The target is the thiamine pyrophosphate enzyme N-terminal TPP-binding domain-containing protein, from bacteria.

Target sequence: MSADSPAAHASAPYRQSAAESFHRALRAGGVDFAAYIPDSLLDPIEALLEADPGVRTVVCTREDEGVAIAMGAYLGGKRPVALMEGSGLGMSGLVLARGLVQRTPLLLIASHNRVLGGQFDYHAATRLVGEGTLQGLGIPYLVLHDVAMIETVVREALLTVWGQKLPVGLFVPRHVIRTD

Starting minibinder sequence: GDFDDKKEELEYIFIALIAIYGIDVDDLDEALDKIEKSDFFKSSKTLKKLFKELSREDLKEVLEKAKKRLR

Structure prediction before any mutation:
């Protein structure tokens, strides 16, 4: 079953109401452009953005490409969000640094991907690389643990992004978007 | 539809290449050549696909539009 179909998303153990909260808050904050690298945790959010005629979406193959396109869209008059798996921020360090110098605001939504129940926690290093990159660049970020706070946190993040013209990161842990 | 969507996507890529990556050359052909030699182009499947799908004339049209948006 393809994860690209709306029916597949409805049948998977996603917290659809959380995805709806993200979508609603992004739109209320004026977001009309999304550049993303497909990510299984963020898939229901991506699907809602894709289905929204008020949002122009671009599917990218590399995270630094997604950040670059989003920054270009901002400079081109759009209000963008970039979405990716959290380790993708690690390969985006240079483009993020350039965006800081150019004061290009951008909301970054990044999954915390715990894709295995294996014997090794090497995916914790993937999460740390994502946070480590933002921390090293001085980019403010939050890990959004509370499903009930999605709309508040996204709204406040976007106010900060647009008002202060700087990037902000929001990490989405598995338990926010998945029910298993 | 799809053709206009591709041109919009490309416009934003060109804006980023100019403003964020500093590829700012007045001559459109020289700018496109410089873009094709850039590290961004070498790693971007999206940009490579767009350069294959759009004519040289379309690429120049979009690049000129991107430069105007930045002035």
């Amino acid at each position: 079953m393809s994860a690209d179909s709306p029916a597949a998303h409805a049948s998977a153990p996603y917290r659809q109401s959380a995805a709806e909260s993200f979508h609603r808050a992004l739109r209320a904050g004026g977001v009309d452009f999304a550049a993303y690298i497909p990510d299984s945790l963020l898939d229901p959010i991506e699907a809602l953005l894709e289905a929204d005629p008020g949002v122009r979406t671009v599917v990218c193959t590399r995270e630094d490409e997604g950040v670059a396109i989003a920054m270009g869209a901002y400079l081109g008059g759009k209000r963008p969000v970039a979405l990716m798996e959290g380790s993708g921020l690690g390969m985006s360090g240079l483009v993020l640094a350039r965006g800081l110098v150019q004061r290009t605001p951008l909301l970054l939504i990044a999954s915390h991907n715990r894709v295995l129940g294996g014997q090794f926690d090497y995916h914790a290093a993937t999460r740390l690389v994502g946070e480590g990159t933002l921390q090293g660049l001085g980019i403010p970020y939050l890990v959004l643990h509370d499903v009930a706070m999605i709309e508040t946190v996204v709204r406040e993040a976007l106010l900060t992004v647009w008002g202060q013209k700087l990037p902000v990161g929001l990490f989405v842990p598995r338990h926010v978007i998945r029910t298993d | 539809g799809d053709f206009d969507d591709k041109k919009e996507e490309l416009e934003y890529i060109f804006i980023a290449l100019i403003a964020i990556y500093g590829i700012d050359v007045d001559d459109l052909d020289e700018a496109l050549d410089k873009i094709e030699k850039s590290d961004f182009f070498k790693s971007s499947k999206t940009l490579k696909k767009l350069f294959k799908e759009l004519s040289r004339e379309d690429l120049k049209e979009v690049l000129e539009k991107a430069k105007k948006r930045l002035r």

All structures and binding outcomes here are computed predictions, not measurements.

## Variant 1

Binder Tyr12 lies against target Phe33, Gly72, Ala73, Gly76 and Lys78, and binder Ser43 against target Arg62. Is Tyr12Phe with Ser43Asn an upgrade?

Result: Yes, a predicted upgrade, and it becomes the incumbent. Both positions keep their partners, while binder Thr46 loses a backbone hydrogen bond to target Glu65. The contacts don't explain the gain.

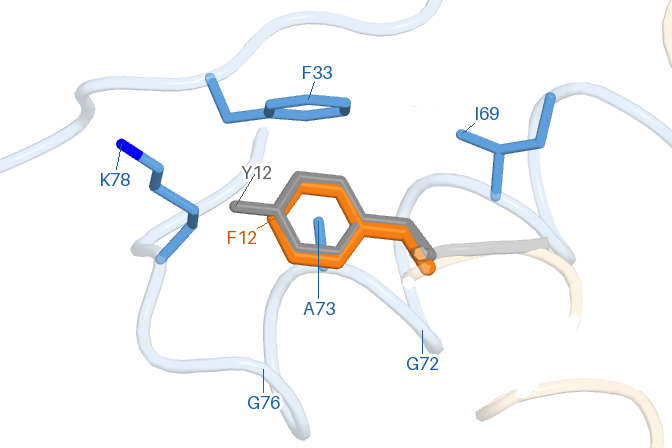
Tyr12Phe near target Phe33, Gly72 and Lys78, with the old side chain gray, the new orange and target residues blue. The close-ups each come from a single predicted structure, whose polar contacts are dashed; the text counts only contacts that most of the models share.

## Variant 2

On the binder's first helix, Ile13 touches target Ile69 and Ala16 touches target Ala68. What do Ile13Phe and Ala16Leu do to binding?

Result: They severely impair predicted binding, leaving no reliable placement on the target. One or both larger side chains probably crowd the closely fitted helices.

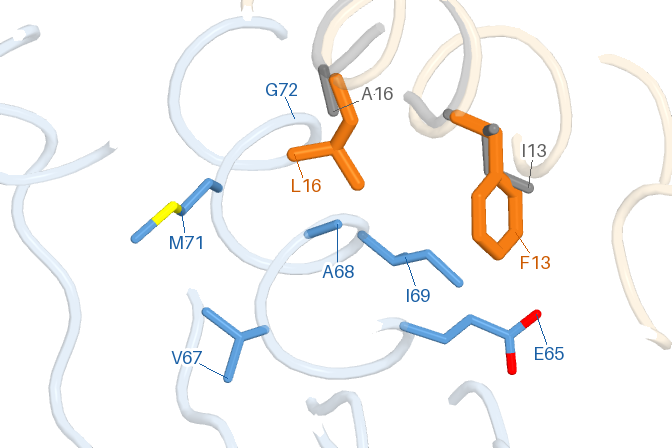
Ile13Phe and Ala16Leu laid onto the earlier pose, near target Ala68 and Ile69.

## Variant 3

Binder Tyr21 contacts target Ala68 and Val95; binder Leu70 grazes target Leu75. Is Tyr21Phe with Leu70Ile predicted to bind less well than the incumbent?

Result: Yes, it is predicted to bind much less well. Phe21 keeps only target Val95, and Ile70 has no consistent partner. Either loss could matter.

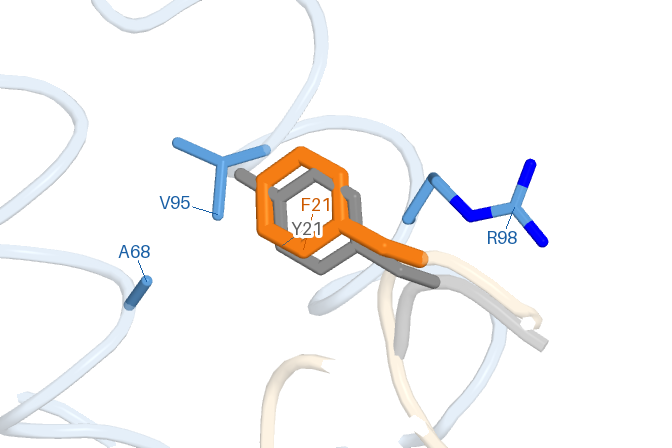
Tyr21Phe beside target Ala68, Val95 and Arg98.

## Variant 4

Binder Asp5 and Arg69 rest against target Arg56 and Gly76, respectively, each with a hydrogen bond involving backbone. Would Asp5Lys with Arg69Ile help or hurt?

Result: Help, by prediction, and both join the incumbent. Lys5 still touches target Arg56, Ile69 skims target Leu75 and Gly76, and both hydrogen bonds disappear, so the contacts offer no clear reason.

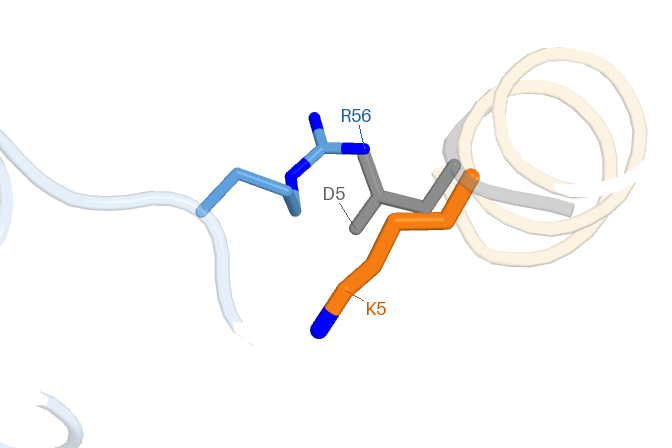
Asp5Lys beside target Arg56.

## Variant 5

Binder Glu8 forms a salt bridge with target Arg56; binder Ile15 meets target Gly72 and Leu75. Would I regret ordering Glu8Tyr with Ile15Met?

Result: Probably; predicted binding gets far worse, with no trustworthy bound arrangement. Losing the charge pair may be costly, as may methionine's flexibility.

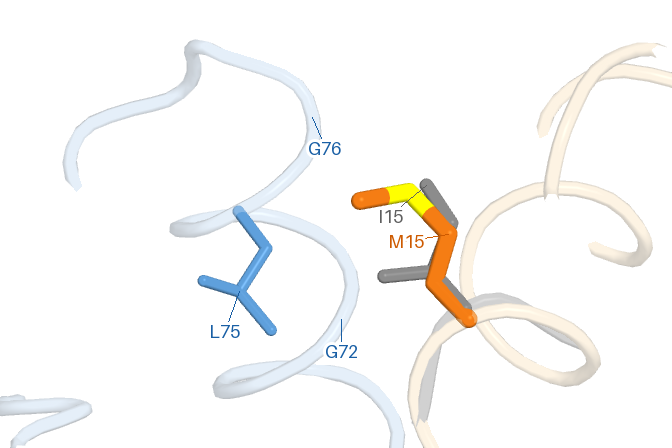
Ile15Met laid onto the earlier pose, near target Gly72 and Leu75.

## Variant 6

Binder Lys5 leans on target Arg56; binder Lys45 brushes target Thr61 and Glu65. True or false: Lys5Met with Lys45Trp would boost predicted affinity?

Result: False; computed affinity falls sharply. Met5 adds a backbone hydrogen bond to target Arg56 and Trp45 settles against target Thr61, but binder Thr46 loses its hydrogen bond to target Glu65. Perhaps the bulky tryptophan disturbs its neighbor.

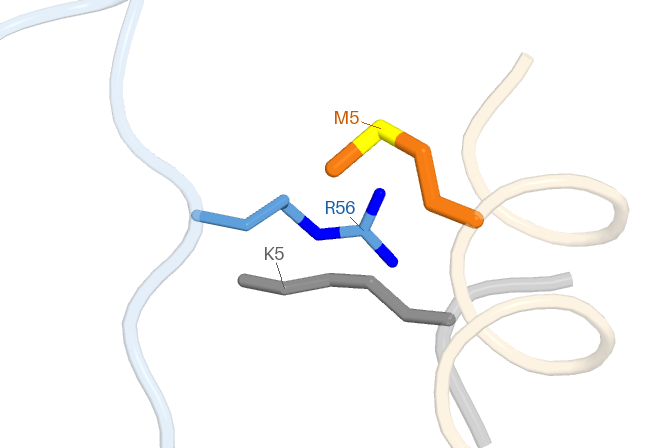
Lys5Met beside target Arg56.

## Variant 7

Binder Tyr21 now touches target Val95 and Arg98; binder Asn43 touches target Arg62. Is Tyr21Val with Asn43Pro an upgrade?

Result: No, a large predicted downgrade, without a dependable pose. Valine may lack the ring's reach, and proline may distort the binder's third helix.

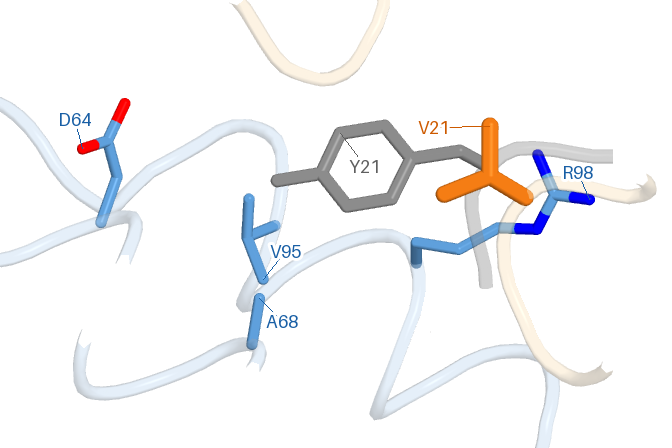
Tyr21Val near target Ala68, Val95 and Arg98.

## Variant 8

Ile69, on the binder's fifth helix, just reaches target Leu75 and Gly76. What does Ile69Leu do to binding?

Result: It impairs modelled binding. Leu69 has no lasting target contact, although binder Lys45 gains one with target Thr61. Isoleucine's branching may fit this edge better.

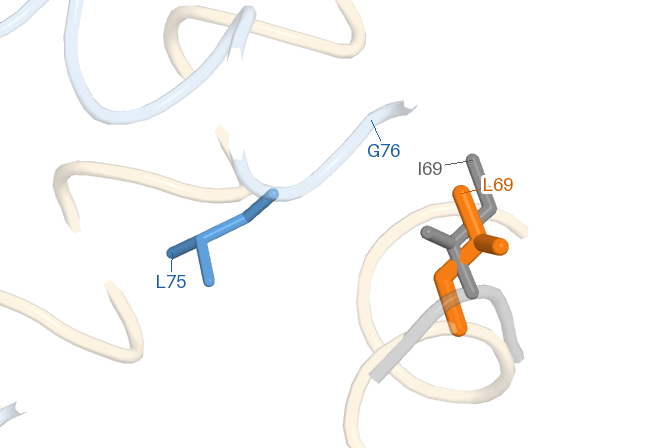
Ile69Leu near target Leu75 and Gly76.

## Variant 9

Binder Glu9 sits against target Val58, and binder Leu70 against target Leu75. Is Glu9Ser with Leu70Glu expected to bind less well than the incumbent?

Result: Yes, predicted binding is far weaker. Ser9 hardly reaches target Val58, and Glu70 has no stable target contact. Both mutations plausibly give up nonpolar packing.

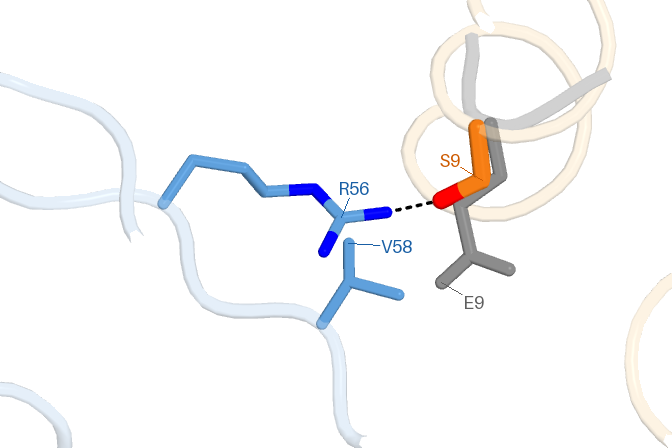
Glu9Ser near target Arg56 and Val58.

## Variant 10

Ile15, on the binder's first helix, rests on target Gly72 and Leu75. Would Ile15Leu help or hurt?

Result: It is predicted to help, and enters the incumbent. The partners are unchanged, so leucine may fit them more snugly, or its stronger helix preference may steady the binder.

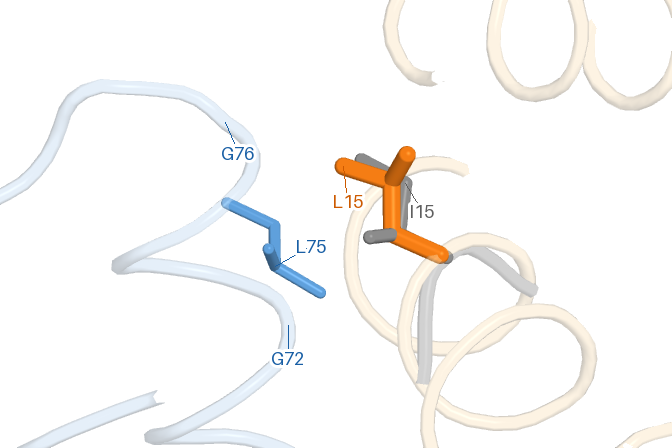
Ile15Leu beside target Gly72, Leu75 and Gly76.

## Variant 11

Binder Glu9 now pairs with target Arg56 and touches target Val58; binder Leu15 covers target Gly72 and Leu75. Would I regret ordering Glu9Trp with Leu15Ile?

Result: Probably; modelled binding is much worse and the placement uncertain. The pair removes a salt bridge and reverses a favorable mutation, so both likely contribute.

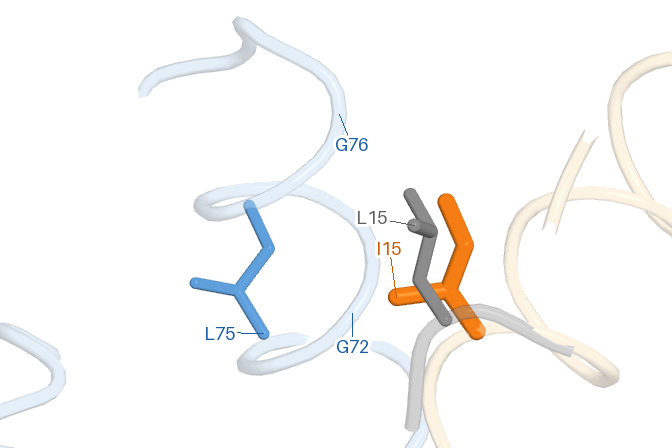
Leu15Ile beside target Gly72, Leu75 and Gly76.

## Variant 12

In the incumbent, binder Lys5 touches target Arg56 and makes a backbone hydrogen bond to it. True or false: Lys5Arg would boost computed affinity?

Result: False; predicted affinity stays about level, so Lys5 remains. Arg5 keeps both interactions but brings its positive charge close to target Arg56, while binder Ser44 gains packing against target Glu65. These effects may cancel.

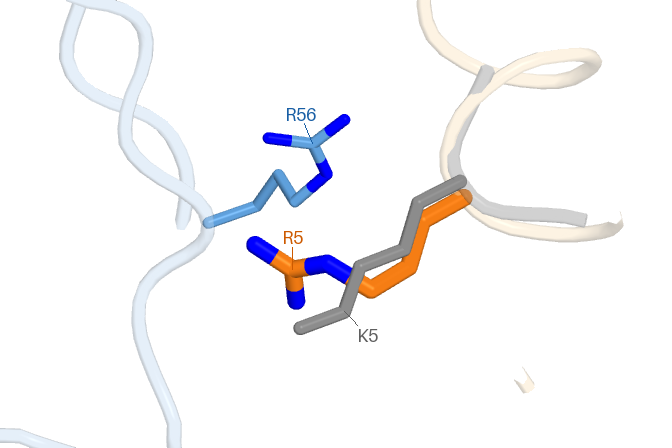
Lys5Arg beside target Arg56.

## Variant 13

Binder Phe12 spans target Phe33, Gly72, Ala73, Gly76 and Lys78. Is Phe12Leu an upgrade?

Result: No, a steep predicted downgrade. Leu12 misses target Gly76 and Lys78, and binder Glu9 loses its salt bridge to target Arg56. A flat ring probably covers the exposed backbone around these glycines better than a branched chain.

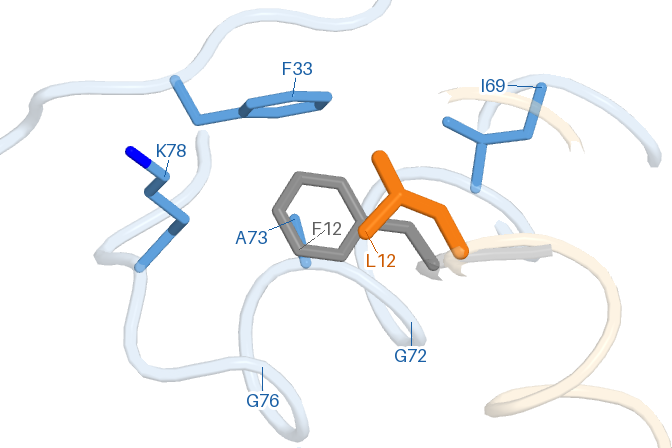
Phe12Leu among target Phe33, Gly72, Ala73, Gly76 and Lys78.

## Variant 14

Ser44, in a binder loop, hydrogen-bonds to target Glu65. What does Ser44Asp do to binding?

Result: It greatly impairs computed binding, and no convincing complex emerges. The likely cause is replacing a hydrogen-bond donor with a negative charge that repels the glutamate.

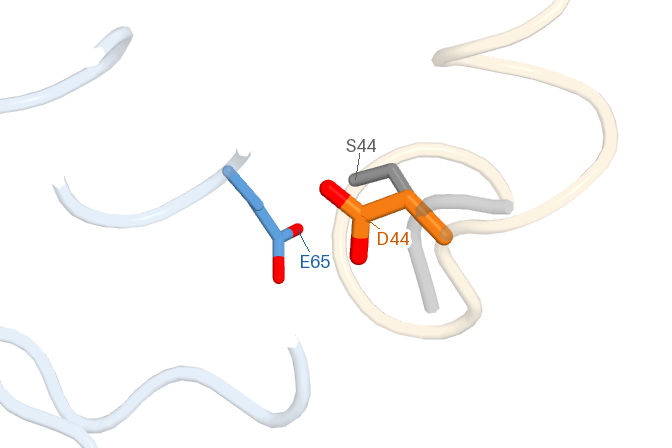
Ser44Asp laid onto the earlier pose, beside target Glu65.

## Variant 15

Binder Ala31 has no regular target contact; binder Thr46 now grazes target Val59 and Glu65. Is Ala31Leu with Thr46Leu expected to bind less well than the incumbent?

Result: No, it is predicted to bind better, and it becomes the incumbent. Leu31 still lacks a target partner, while Leu46 lightly touches target Val58, Glu65 and Ile69. Nonpolar contact or steadier binder helices may help, but neither mutation is tested alone.

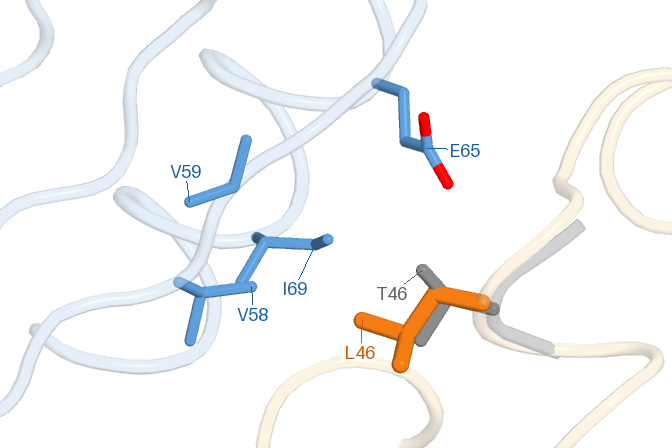
Thr46Leu near target Val58, Val59, Glu65 and Ile69.

## Variant 16

Binder Leu17 makes no sustained target contact; binder Ala19 brushes target Leu75 and Gln102. Would Leu17Ala with Ala19Lys help or hurt?

Result: Hurt badly, the prediction says. The binder sits differently, with Lys19 against target Val58 and Ile69 and salt-bridged to target Glu65. Ala17 remains off the interface but may weaken the binder's core. A new salt bridge need not mean a better complex.

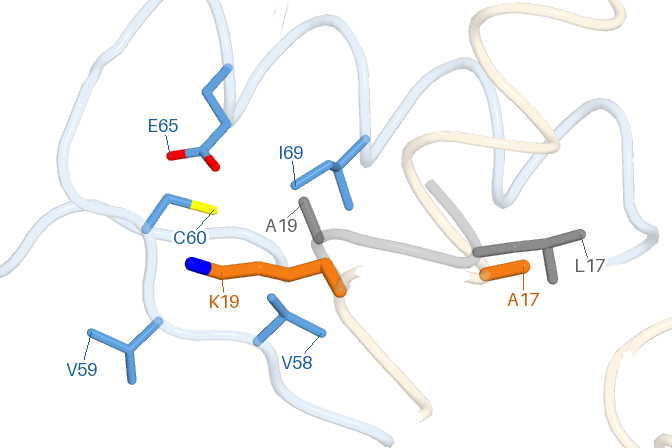
Leu17Ala and Ala19Lys, with the old binder laid onto the new pose, near target Val58, Glu65 and Ile69.

## Variant 17

Binder Phe12 and Leu15 together cover the patch around target Phe33, Gly72, Leu75 and Gly76. Would I regret ordering Phe12Glu with Leu15Lys?

Result: Probably; predicted binding is far poorer, with no credible docking position. This largely nonpolar patch presumably cannot repay the cost of stripping water from charged groups.

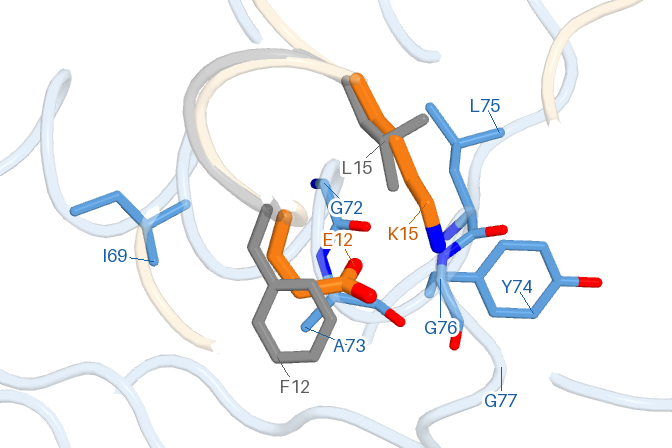
Phe12Glu and Leu15Lys laid onto the earlier pose, near target Gly72, Leu75 and Gly76.

## Variant 18

Binder Ile13 contacts target Ile69. Binder Ile20 nestles among target Met71, Arg98, Gln102 and Thr104, with a backbone hydrogen bond to that arginine. True or false: Ile13Ala with Ile20Trp would boost predicted affinity?

Result: False; modelled affinity drops steeply. Ala13 scarcely reaches target Ile69, and Trp20 touches only target Val95 and Arg98, without the hydrogen bond. Binder Tyr21 loses target Ala68, though binder Lys45 gains target Thr61. Alanine may be too small, tryptophan too large, or both.

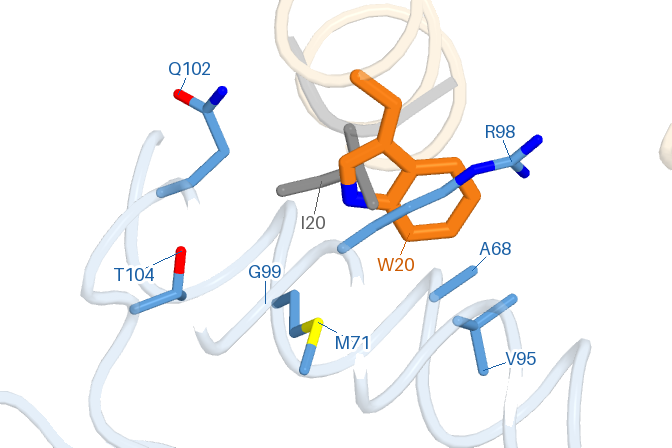
Ile20Trp among target Met71, Val95, Arg98, Gln102 and Thr104.

## What the predictions favor

The best design is variant 15, predicted to bind far better than the start, with a confidently modelled interface. It carries Asp5Lys, Tyr12Phe, Ile15Leu, Ala31Leu, Ser43Asn, Thr46Leu and Arg69Ile. Only Ile15Leu is introduced alone; the others share credit in pairs.

Final sequence: GDFDKKKEELEFIFLALIAIYGIDVDDLDELLDKIEKSDFFKNSKLLKKLFKELSREDLKEVLEKAKKILR

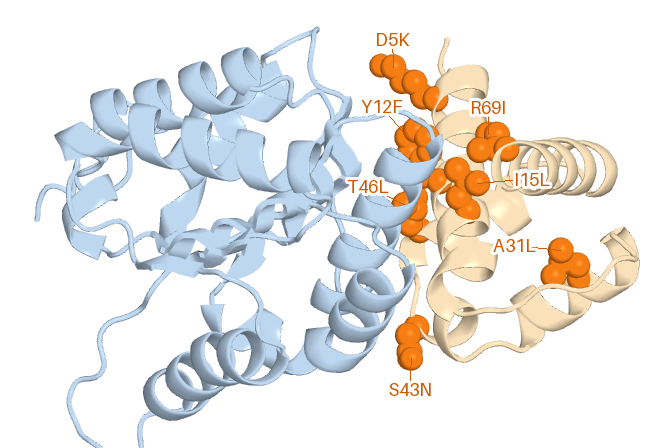
The final complex, with the target pale blue, the binder pale orange and side chains that differ from the start as orange spheres.

The predictions favor a binder whose first helix presents a closely fitted nonpolar face. That means an aromatic ring at position 12 over target Phe33, Gly72 and Gly76, and leucine at 15 against target Leu75. Paired mutations suggest, less firmly, keeping binder Ile13 and small Ala16 against target Ile69 and Ala68, and binder Ile20 and Tyr21 by target Arg98 and Val95.

Around that face, the favored design places binder Glu8 and Glu9 near target Arg56, and a neutral hydrogen-bond donor, binder Ser44, at target Glu65. The predictions argue against charges on the nonpolar face, an acid facing target Glu65, extra bulk where the helices already meet, and shorter side chains that give up their contacts.